# A nanobody against the PqqD chaperone

The target is the pyrroloquinoline quinone biosynthesis peptide chaperone PqqD.

Target sequence: MHAPRVRTVITPESRPRLGAHVRLQYDDLRGRWAVLAPEKVLWPDDISTDILKRCDGTASLYEIIAALIRDYNAPEDEIGPDVMAFLQQWSDQLLVRCEVEA

Starting nanobody (VHH), numbered sequentially along the chain: QVQLVESGGGLVQAGGSLRLSCAASRRTSSIKIMAWFRQAPGKEREFVAKIKWSDGSTTYGDSVKGRFTISRDKGKNTVYLQMDSLKPEDTAVYYCAASRFDTDDFGTSVGVYWGQGTQVTVSS

Co-folded model of the target and the binder:
Amino acid sequence: MHAPRVRTVITPESRPRLGAHVRLQYDDLRGRWAVLAPEKVLWPDDISTDILKRCDGTASLYEIIAALIRDYNAPEDEIGPDVMAFLQQWSDQLLVRCEVEA
Amino acid sequence: QVQLVESGGGLVQAGGSLRLSCAASRRTSSIKIMAWFRQAPGKEREFVAKIKWSDGSTTYGDSVKGRFTISRDKGKNTVYLQMDSLKPEDTAVYYCAASRFDTDDFGTSVGVYWGQGTQVTVSS
């Protein structure tokens, strides 16, 4: 049983990646993308899947948001905060992590 | 960002009715779906109903079909849940949710916002 860890705060400079033992995998049987975690399977929608595919530890939130603006017809002033809130929620669940820059 | 405020919860006897309201703090056209979920103690959060903002089309969870009705007032950015023929099994915290995208997966999707919840208690 772990004590609550210090919260990682997601910022535009963050470079997120999937958490330890978390995988994004296409499920051929169901025709959808799944997130496989140690204790659960999650079924993100298309835009959420696209965000998670870009969480490779090298792309910043700036770059992820810019790509989504280009690929989806959504206003920057709404999609930016949406992506940050989404990744913060997933980080809080240990499904996404960020390397802290020293 | 969107803030959601639920109201209308309370204590009611089995067979009774309640109407929940959820007002979105802003507006303007960015919300595509509003929905109700509920969570009873010790259980997973359960989908109750959703309504597409543009055309008013609705979808219901199997456990509430025929008893609950979701509706909207576009002018007030408000969604309602009329709950009739209430049962003790309907006892839960009811959560309003709004999505800026067309999604079925409110728990795993970007652009989803949640209210703080309102308690509904159905006594036998």

The structures and effects on binding described here are a model's presumably reasonable estimates, and none has been measured.

## CDR3, CDR1 and the target's acidic side chains

Following T108E/S109G, the target is predicted to be bound worse than by the starting nanobody, which serves as the working design until a variant improves on it. In the binder's CDR3, T108 rests against target L42 and S109 hydrogen-bonds to target D45. The variant has no reliable pose, so its contacts are unknown. Glutamate would bring a charge up against a leucine, while glycine removes the bonding hydroxyl, and either could be responsible.

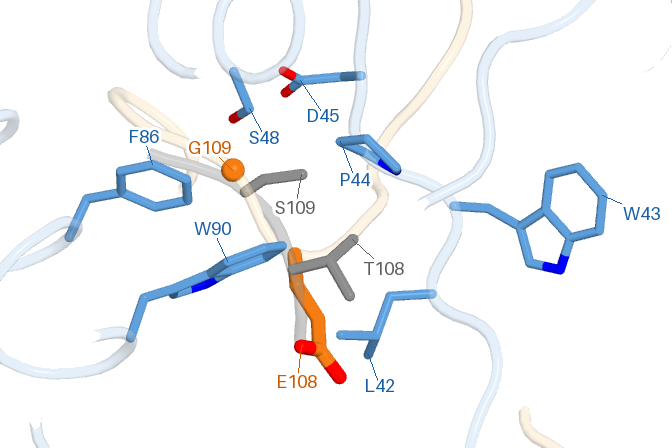
T108E/S109G near target L42, W43, P44 and D45, with old side chains in gray, new ones in orange and target residues in blue. In every panel, a dashed line is a polar contact in that particular model; the text counts only contacts that most of the models share.

The computed effect of R100K/T103P is a probable impairment. Binder R100 lies against target E78 and D82 and forms salt bridges with them, and binder T103 hydrogen-bonds to target D45. The model cannot place the mutated nanobody with confidence. Lysine keeps the charge but may span neighboring carboxylates less well than arginine, and proline removes a hydroxyl while constraining the backbone. The two effects cannot be separated.

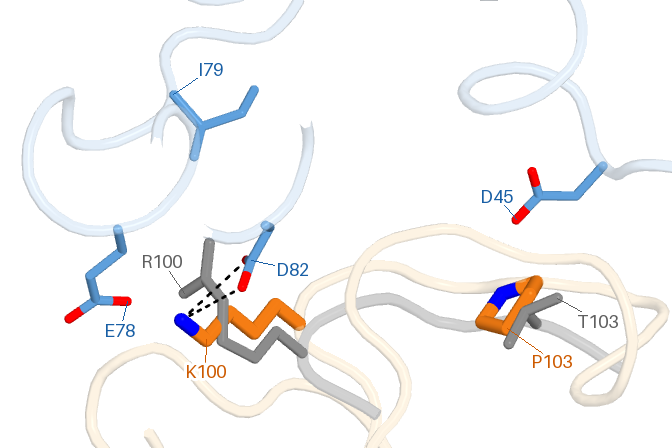
R100K/T103P with target D45, E78, I79 and D82.

What is modeled next is S30N/G111R, and it appears to impair binding. Both original residues are marginal contacts: S30 in CDR1 grazes target E78, and G111 in CDR3 grazes target D82. An arginine near that aspartate looks complementary, yet no dependable complex emerges. Position 111 may lack room for a large side chain, although the asparagine could also contribute.

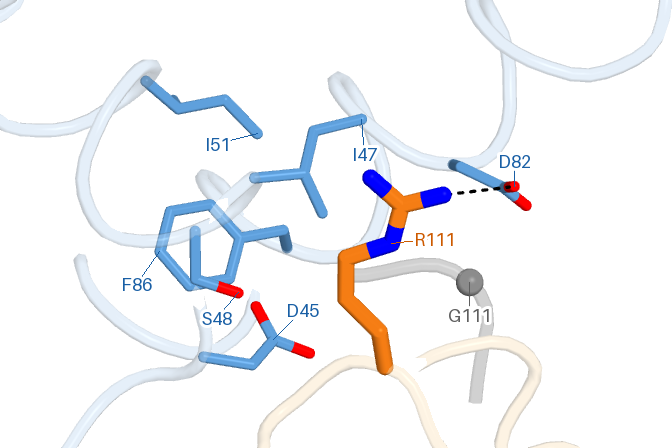
G111R with target I47, S48, I51, D82 and F86.

After F101Y, the target is expected to be bound about as well as by the working design, which keeps F101. This CDR3 phenylalanine lies against target I47 and I79. Tyrosine retains I47 and exchanges I79 for target D82, to which it also hydrogen-bonds. A polar contact gained plausibly offsets a nonpolar one lost, especially as the hydroxyl and carboxylate must give up water to pair.

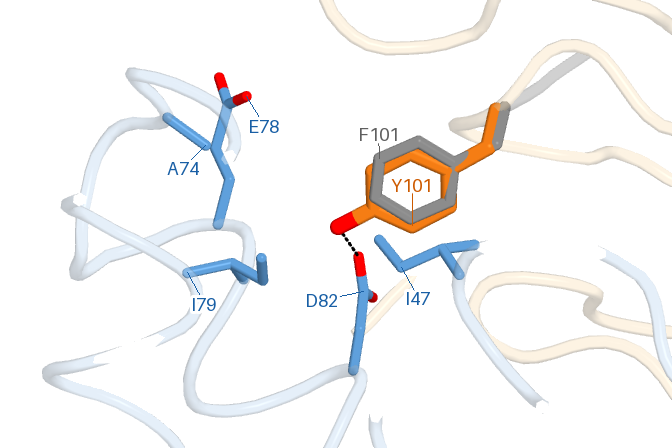
F101Y with target I47, E78, I79 and D82.

For S30D, the prediction is a probable loss of binding. The binder's serine only brushes target E78, but with aspartate there the model finds no convincing pose. Repulsion between carboxylates is a reasonable inference, since charge acts beyond the range of direct contact. It would not account for the earlier variant containing the neutral S30N, where G111R is also present.

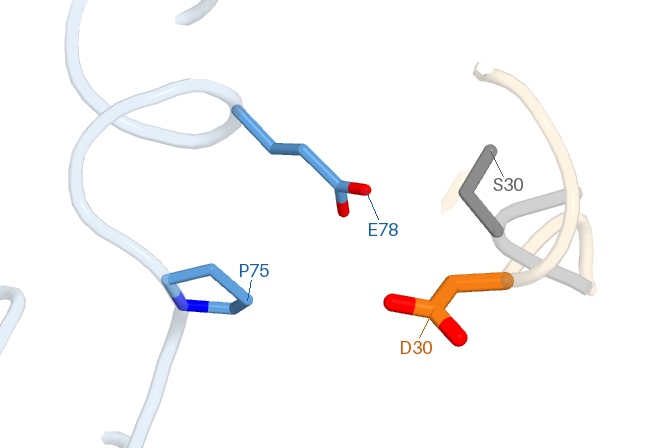
S30D with target P75 and E78.

## The end of CDR3 and the target helices

Modeling V110Q/G111R suggests that it weakens binding. Binder V110 nestles among target I47, I51, D82 and F86 and makes a backbone hydrogen bond to target S48, while binder G111 just reaches D82. The variant's placement is uncertain. Glutamine would put a polar amide into a largely hydrophobic site, which is usually costly. However, G111R has already appeared in an unfavorable pair, so the loss cannot be assigned to V110Q alone.

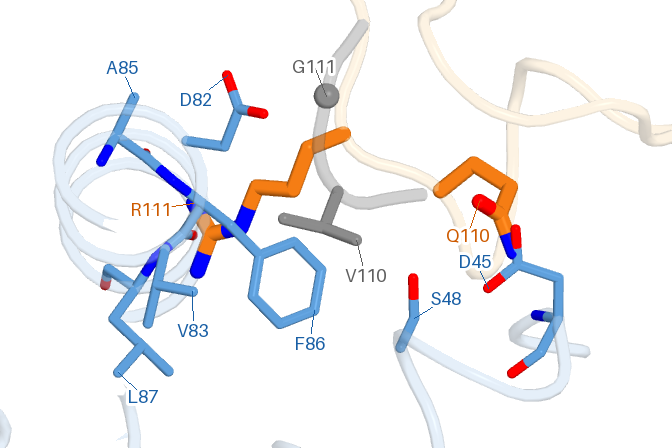
V110Q/G111R laid onto the working design's pose, with target S48, D82, V83 and F86.

With Y113N, the target is predicted to be held less well than by the working design. Binder Y113 hydrogen-bonds to target D82, and its replacement leaves no trustworthy pose. Asparagine can also donate a hydrogen bond, but it is much shorter and probably cannot cover the distance that the tyrosine ring spans.

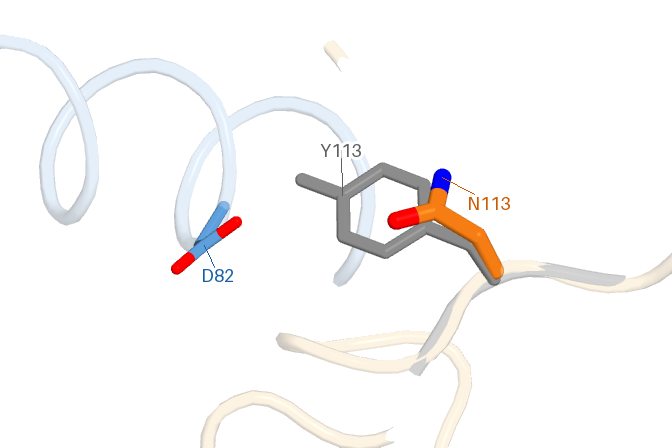
Y113N laid onto the working design's pose, with target D82.

Y113R is computed to be a probable impairment. Arginine has ample length and a charge opposite to that of target D82, yet the model again fails to settle on a complex. Reach alone therefore seems insufficient. Taken together, the two replacements suggest that the site suits a donor held in position by a rigid aromatic ring.

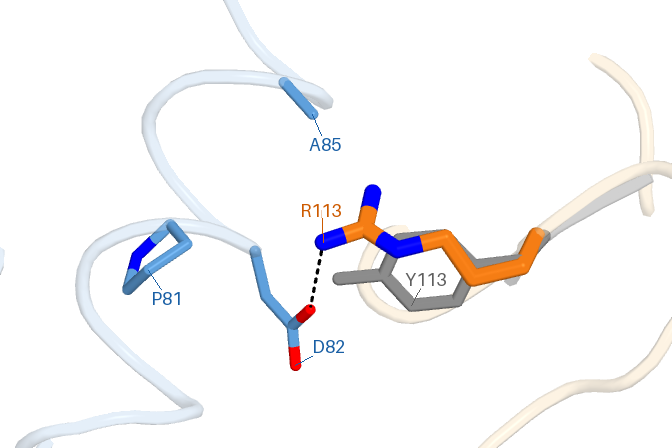
Y113R with target P81, D82 and A85.

The mutation modeled here is S109K, and it appears to reduce binding. It exchanges the binder's short hydrogen bond to target D45 for the possibility of a salt bridge, but no credible pose supports such a pairing. Position 109 adjoins the closely packed binder V110, and a small hydroxyl may fit where a long, charged chain does not.

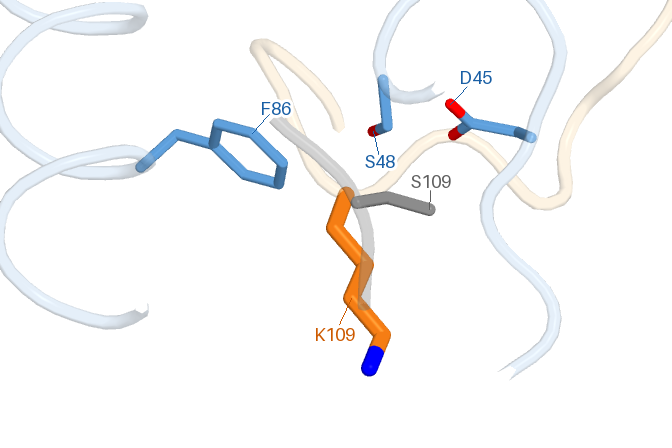
S109K with target D45, S48 and F86.

## The start and middle of CDR3

Following G107D, the target is expected to be bound better, and this variant becomes the working design. Binder G107 has no persistent contact with the target, and the aspartate only skims target Q89. So light a contact does not explain the gain. One possibility is that replacing glycine narrows the range of shapes available to CDR3.

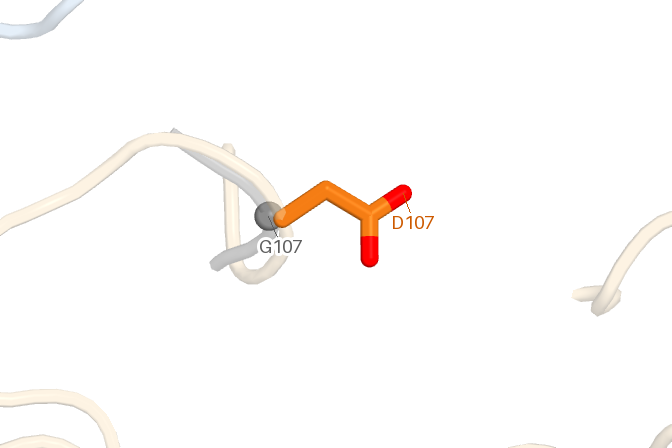
G107D, with no target residue close enough to be drawn.

The prediction for R100L/G111I, made on the design that now carries D107, is a probable large impairment. Leucine cannot maintain the salt bridges from binder R100 to target E78 and D82, and isoleucine adds branched bulk where G111 lightly meets D82. No pose can be trusted. The acidic patch may be left without a positive partner, the loop may be crowded, or both.

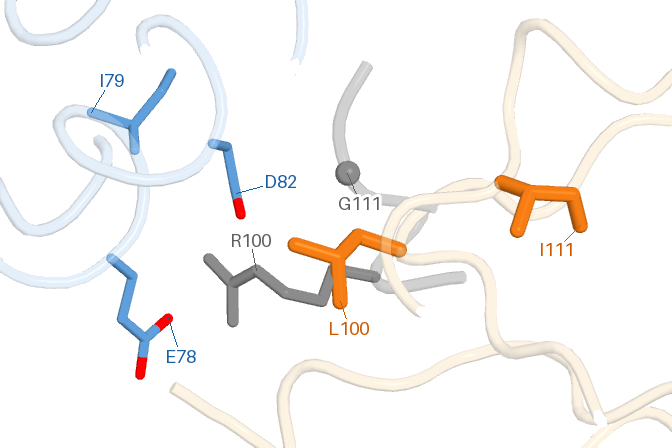
R100L/G111I laid onto the working design's pose, with target E78, I79 and D82.

When T108S/S109G is modeled, it appears to impair binding severely. Binder T108 loses a methyl group that may help it sit against target L42, and S109 loses the hydroxyl that bonds to target D45. The resulting complex is too uncertain to interpret. Both variants containing S109G fare poorly, as does S109K, which points to a role for that serine, although the glycine is never tested alone.

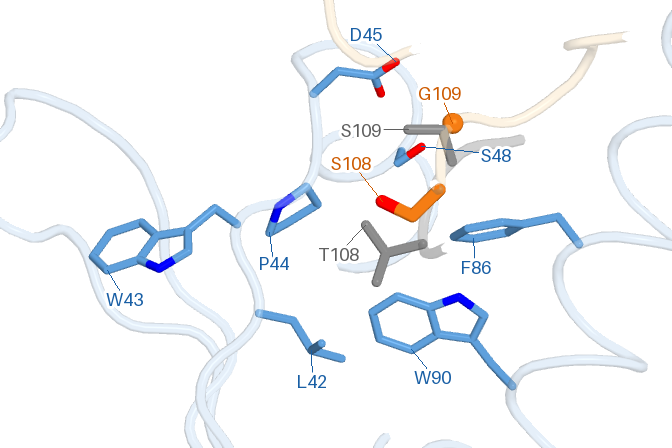
T108S/S109G with target L42, W43, P44 and D45.

After S54D/F101V, the target is predicted to be bound better than by the working design, and both mutations are carried forward. Binder position 54, in CDR2, has no lasting target contact before or after. Binder F101 at this stage rests on target I47, a contact that valine gives up. The pose shifts, and the binder also loses the packing of R100 against target D82 and the hydrogen bond from T103 to target D45. These contacts do not explain the improvement, and neither mutation can be credited separately.

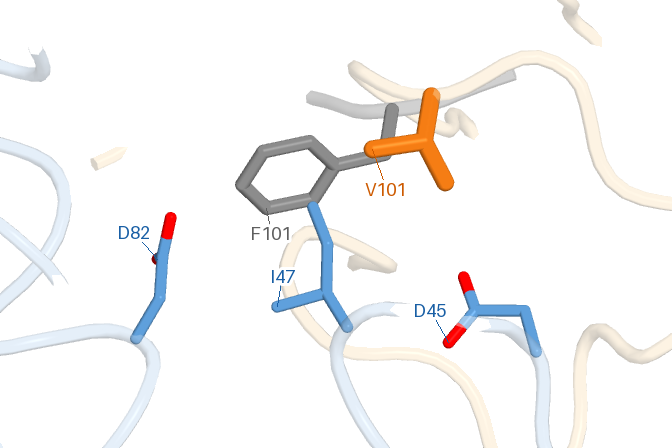
F101V with target D45, I47 and D82.

## The target surface around L42 and W43

D105W/T108W is, by prediction, a probable setback. In the current working design neither binder residue engages the target steadily, although at the start D105 pairs with target R32 and T108 meets target L42. The new W105 lies against target L42 and W43. W108 contacts target L42, W90, Q93 and L95, with a backbone hydrogen bond to W90.

The nanobody also moves, so that its D107 gains a backbone hydrogen bond to target Q89 and its Y113 presses against target D82. The added contacts leave the loss unexplained. Accommodating two indole rings may strain the loop, and a more extensive interface need not be a more favorable one.

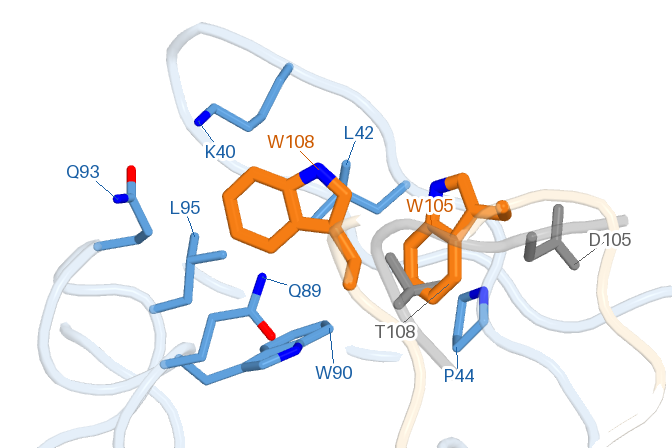
D105W/T108W with target L42, Q89, W90, Q93 and L95.

What is modeled in this case is T108A, and it appears to enhance binding greatly, so it joins the working design. Where threonine has no stable contact, alanine tucks against target L42, W43 and P44. The pose adjusts and other binder residues engage: D104 forms a salt bridge with target R32, D105 hydrogen-bonds to the backbone of target W43, and Q1 meets target P81.

Because this is a single mutation, the gain can be assigned to it. A lone methyl group probably lets the loop lie close to this nonpolar surface without burying a hydroxyl, bringing nearby polar groups within reach of their partners.

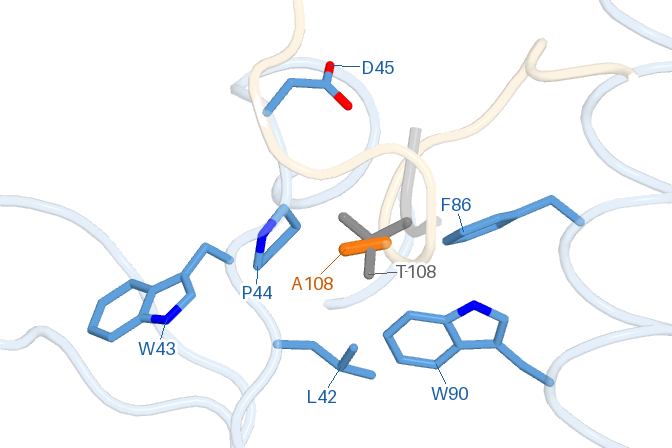
T108A with target L42, W43, P44, F86 and W90.

## The target helix at E78 and D82

Following R100Y/D102T, the target is expected to be bound better than by the working design, and the pair is retained. Binder R100 forms salt bridges with target E78 and D82, whereas tyrosine makes no sustained contact. Binder position 102 only grazes target D45, as either aspartate or threonine. Meanwhile R27 in CDR1 settles against E78 and takes over the salt bridges to E78 and D82.

The acidic patch thus keeps an arginine, now supplied by a different loop, which may be why R100 is dispensable here. Removing a negative charge near D45 could also help, but the mutations are not tested apart.

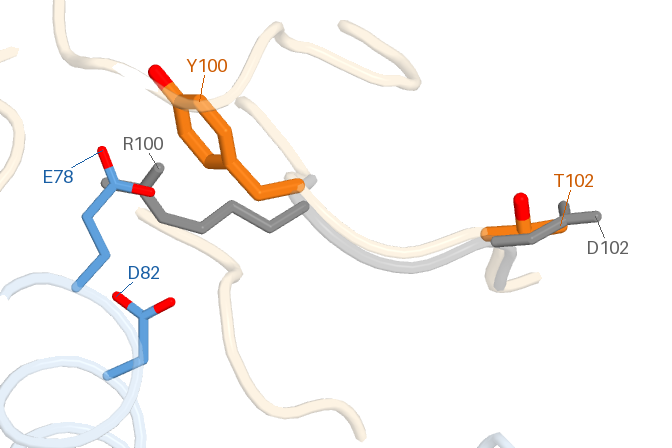
R100Y/D102T with target E78 and D82.

The computed result of R27A/T103E is a probable large loss of binding. Alanine gives up all that binder R27 does at target E78 and D82, and binder E103 lacks the faint contact of T103 with target D45. The binder's R26 picks up a salt bridge to D82, but its T28 and S29 lose their hydrogen bonds to E78. R27 may therefore hold this stretch of CDR1 in place in a way its neighbor cannot. A new negative charge near D45 may add to the damage.

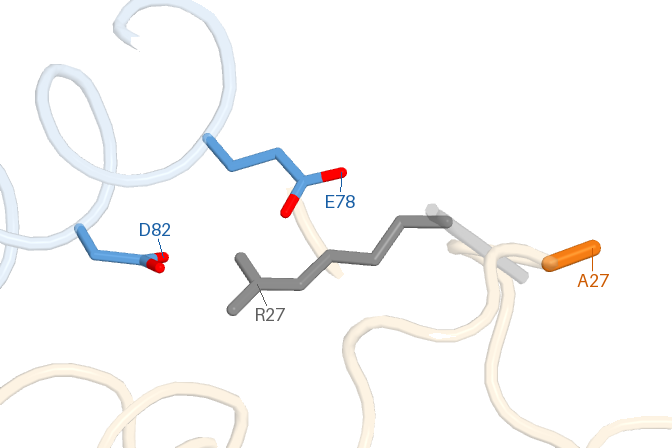
R27A with target E78 and D82.

## CDR3 against target L42 to P44

Modeled on the working design, A108D appears to impair binding severely. The binder's alanine fits against target L42, W43 and P44, and with aspartate the model yields no reliable arrangement. A carboxylate would probably have to shed water against a nonpolar surface with little compensation. This agrees with the poor showing of the earlier variant containing T108E, although that one also carries S109G.

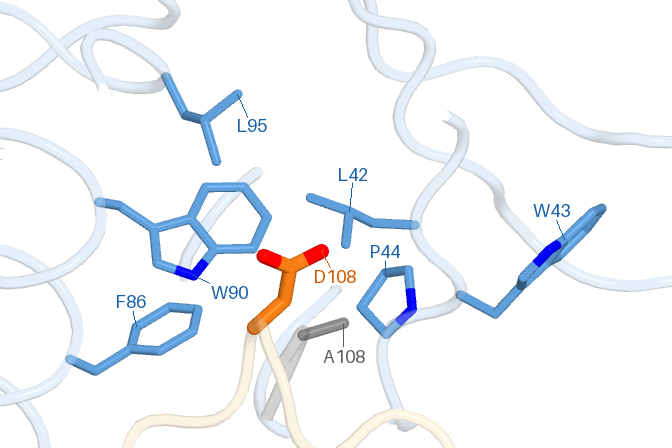
A108D laid onto the working design's pose, with target L42, W43, P44 and W90.

## The interface as a whole

The best design overall carries S54D/R100Y/F101V/D102T/G107D/T108A. It is predicted to bind far better than the starting nanobody, and its interface is modeled with confidence.

Final sequence: QVQLVESGGGLVQAGGSLRLSCAASRRTSSIKIMAWFRQAPGKEREFVAKIKWDDGSTTYGDSVKGRFTISRDKGKNTVYLQMDSLKPEDTAVYYCAASYVTTDDFDASVGVYWGQGTQVTVSS

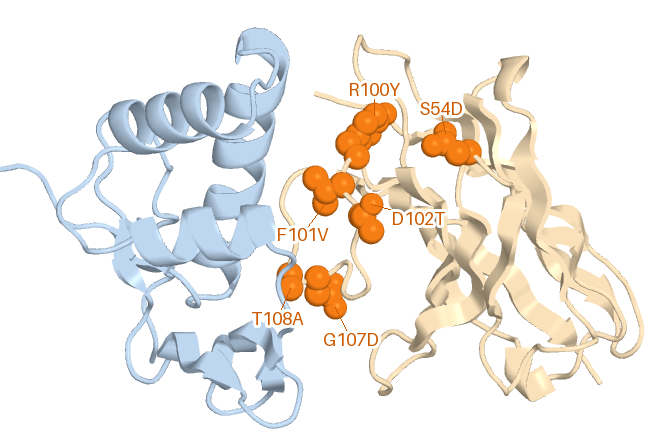
The whole final complex, with the target in pale blue, the binder in pale orange and side chains that differ from the start as orange spheres.

The predictions favor a compact CDR3 segment lying close to PqqD. It has alanine at binder position 108 against target L42, W43 and P44, a small hydroxyl at 109 for target D45, and valine at 110 among target I47, I51, V83 and F86. Glycine remains at 111, although the evidence at 110 and 111 comes only from paired mutations. Just upstream, binder D104 pairs with target R32, D105 bonds to the backbone of target W43, and D107, preferred over glycine, makes a backbone hydrogen bond to target W90.

At the acidic helix, the predictions favor an arginine that spans target E78 and D82. Binder R27 fills that role, supported by hydrogen bonds from binder T28 and S29 to E78 and from binder Y113 to D82. They disfavor acidic residues at binder positions 30 and 108, paired tryptophans at 105 and 108, lysine at 109, and asparagine or arginine at 113. Even on this acidic surface, a well-placed neutral donor is predicted to serve better at 109 and 113 than a long, positively charged side chain.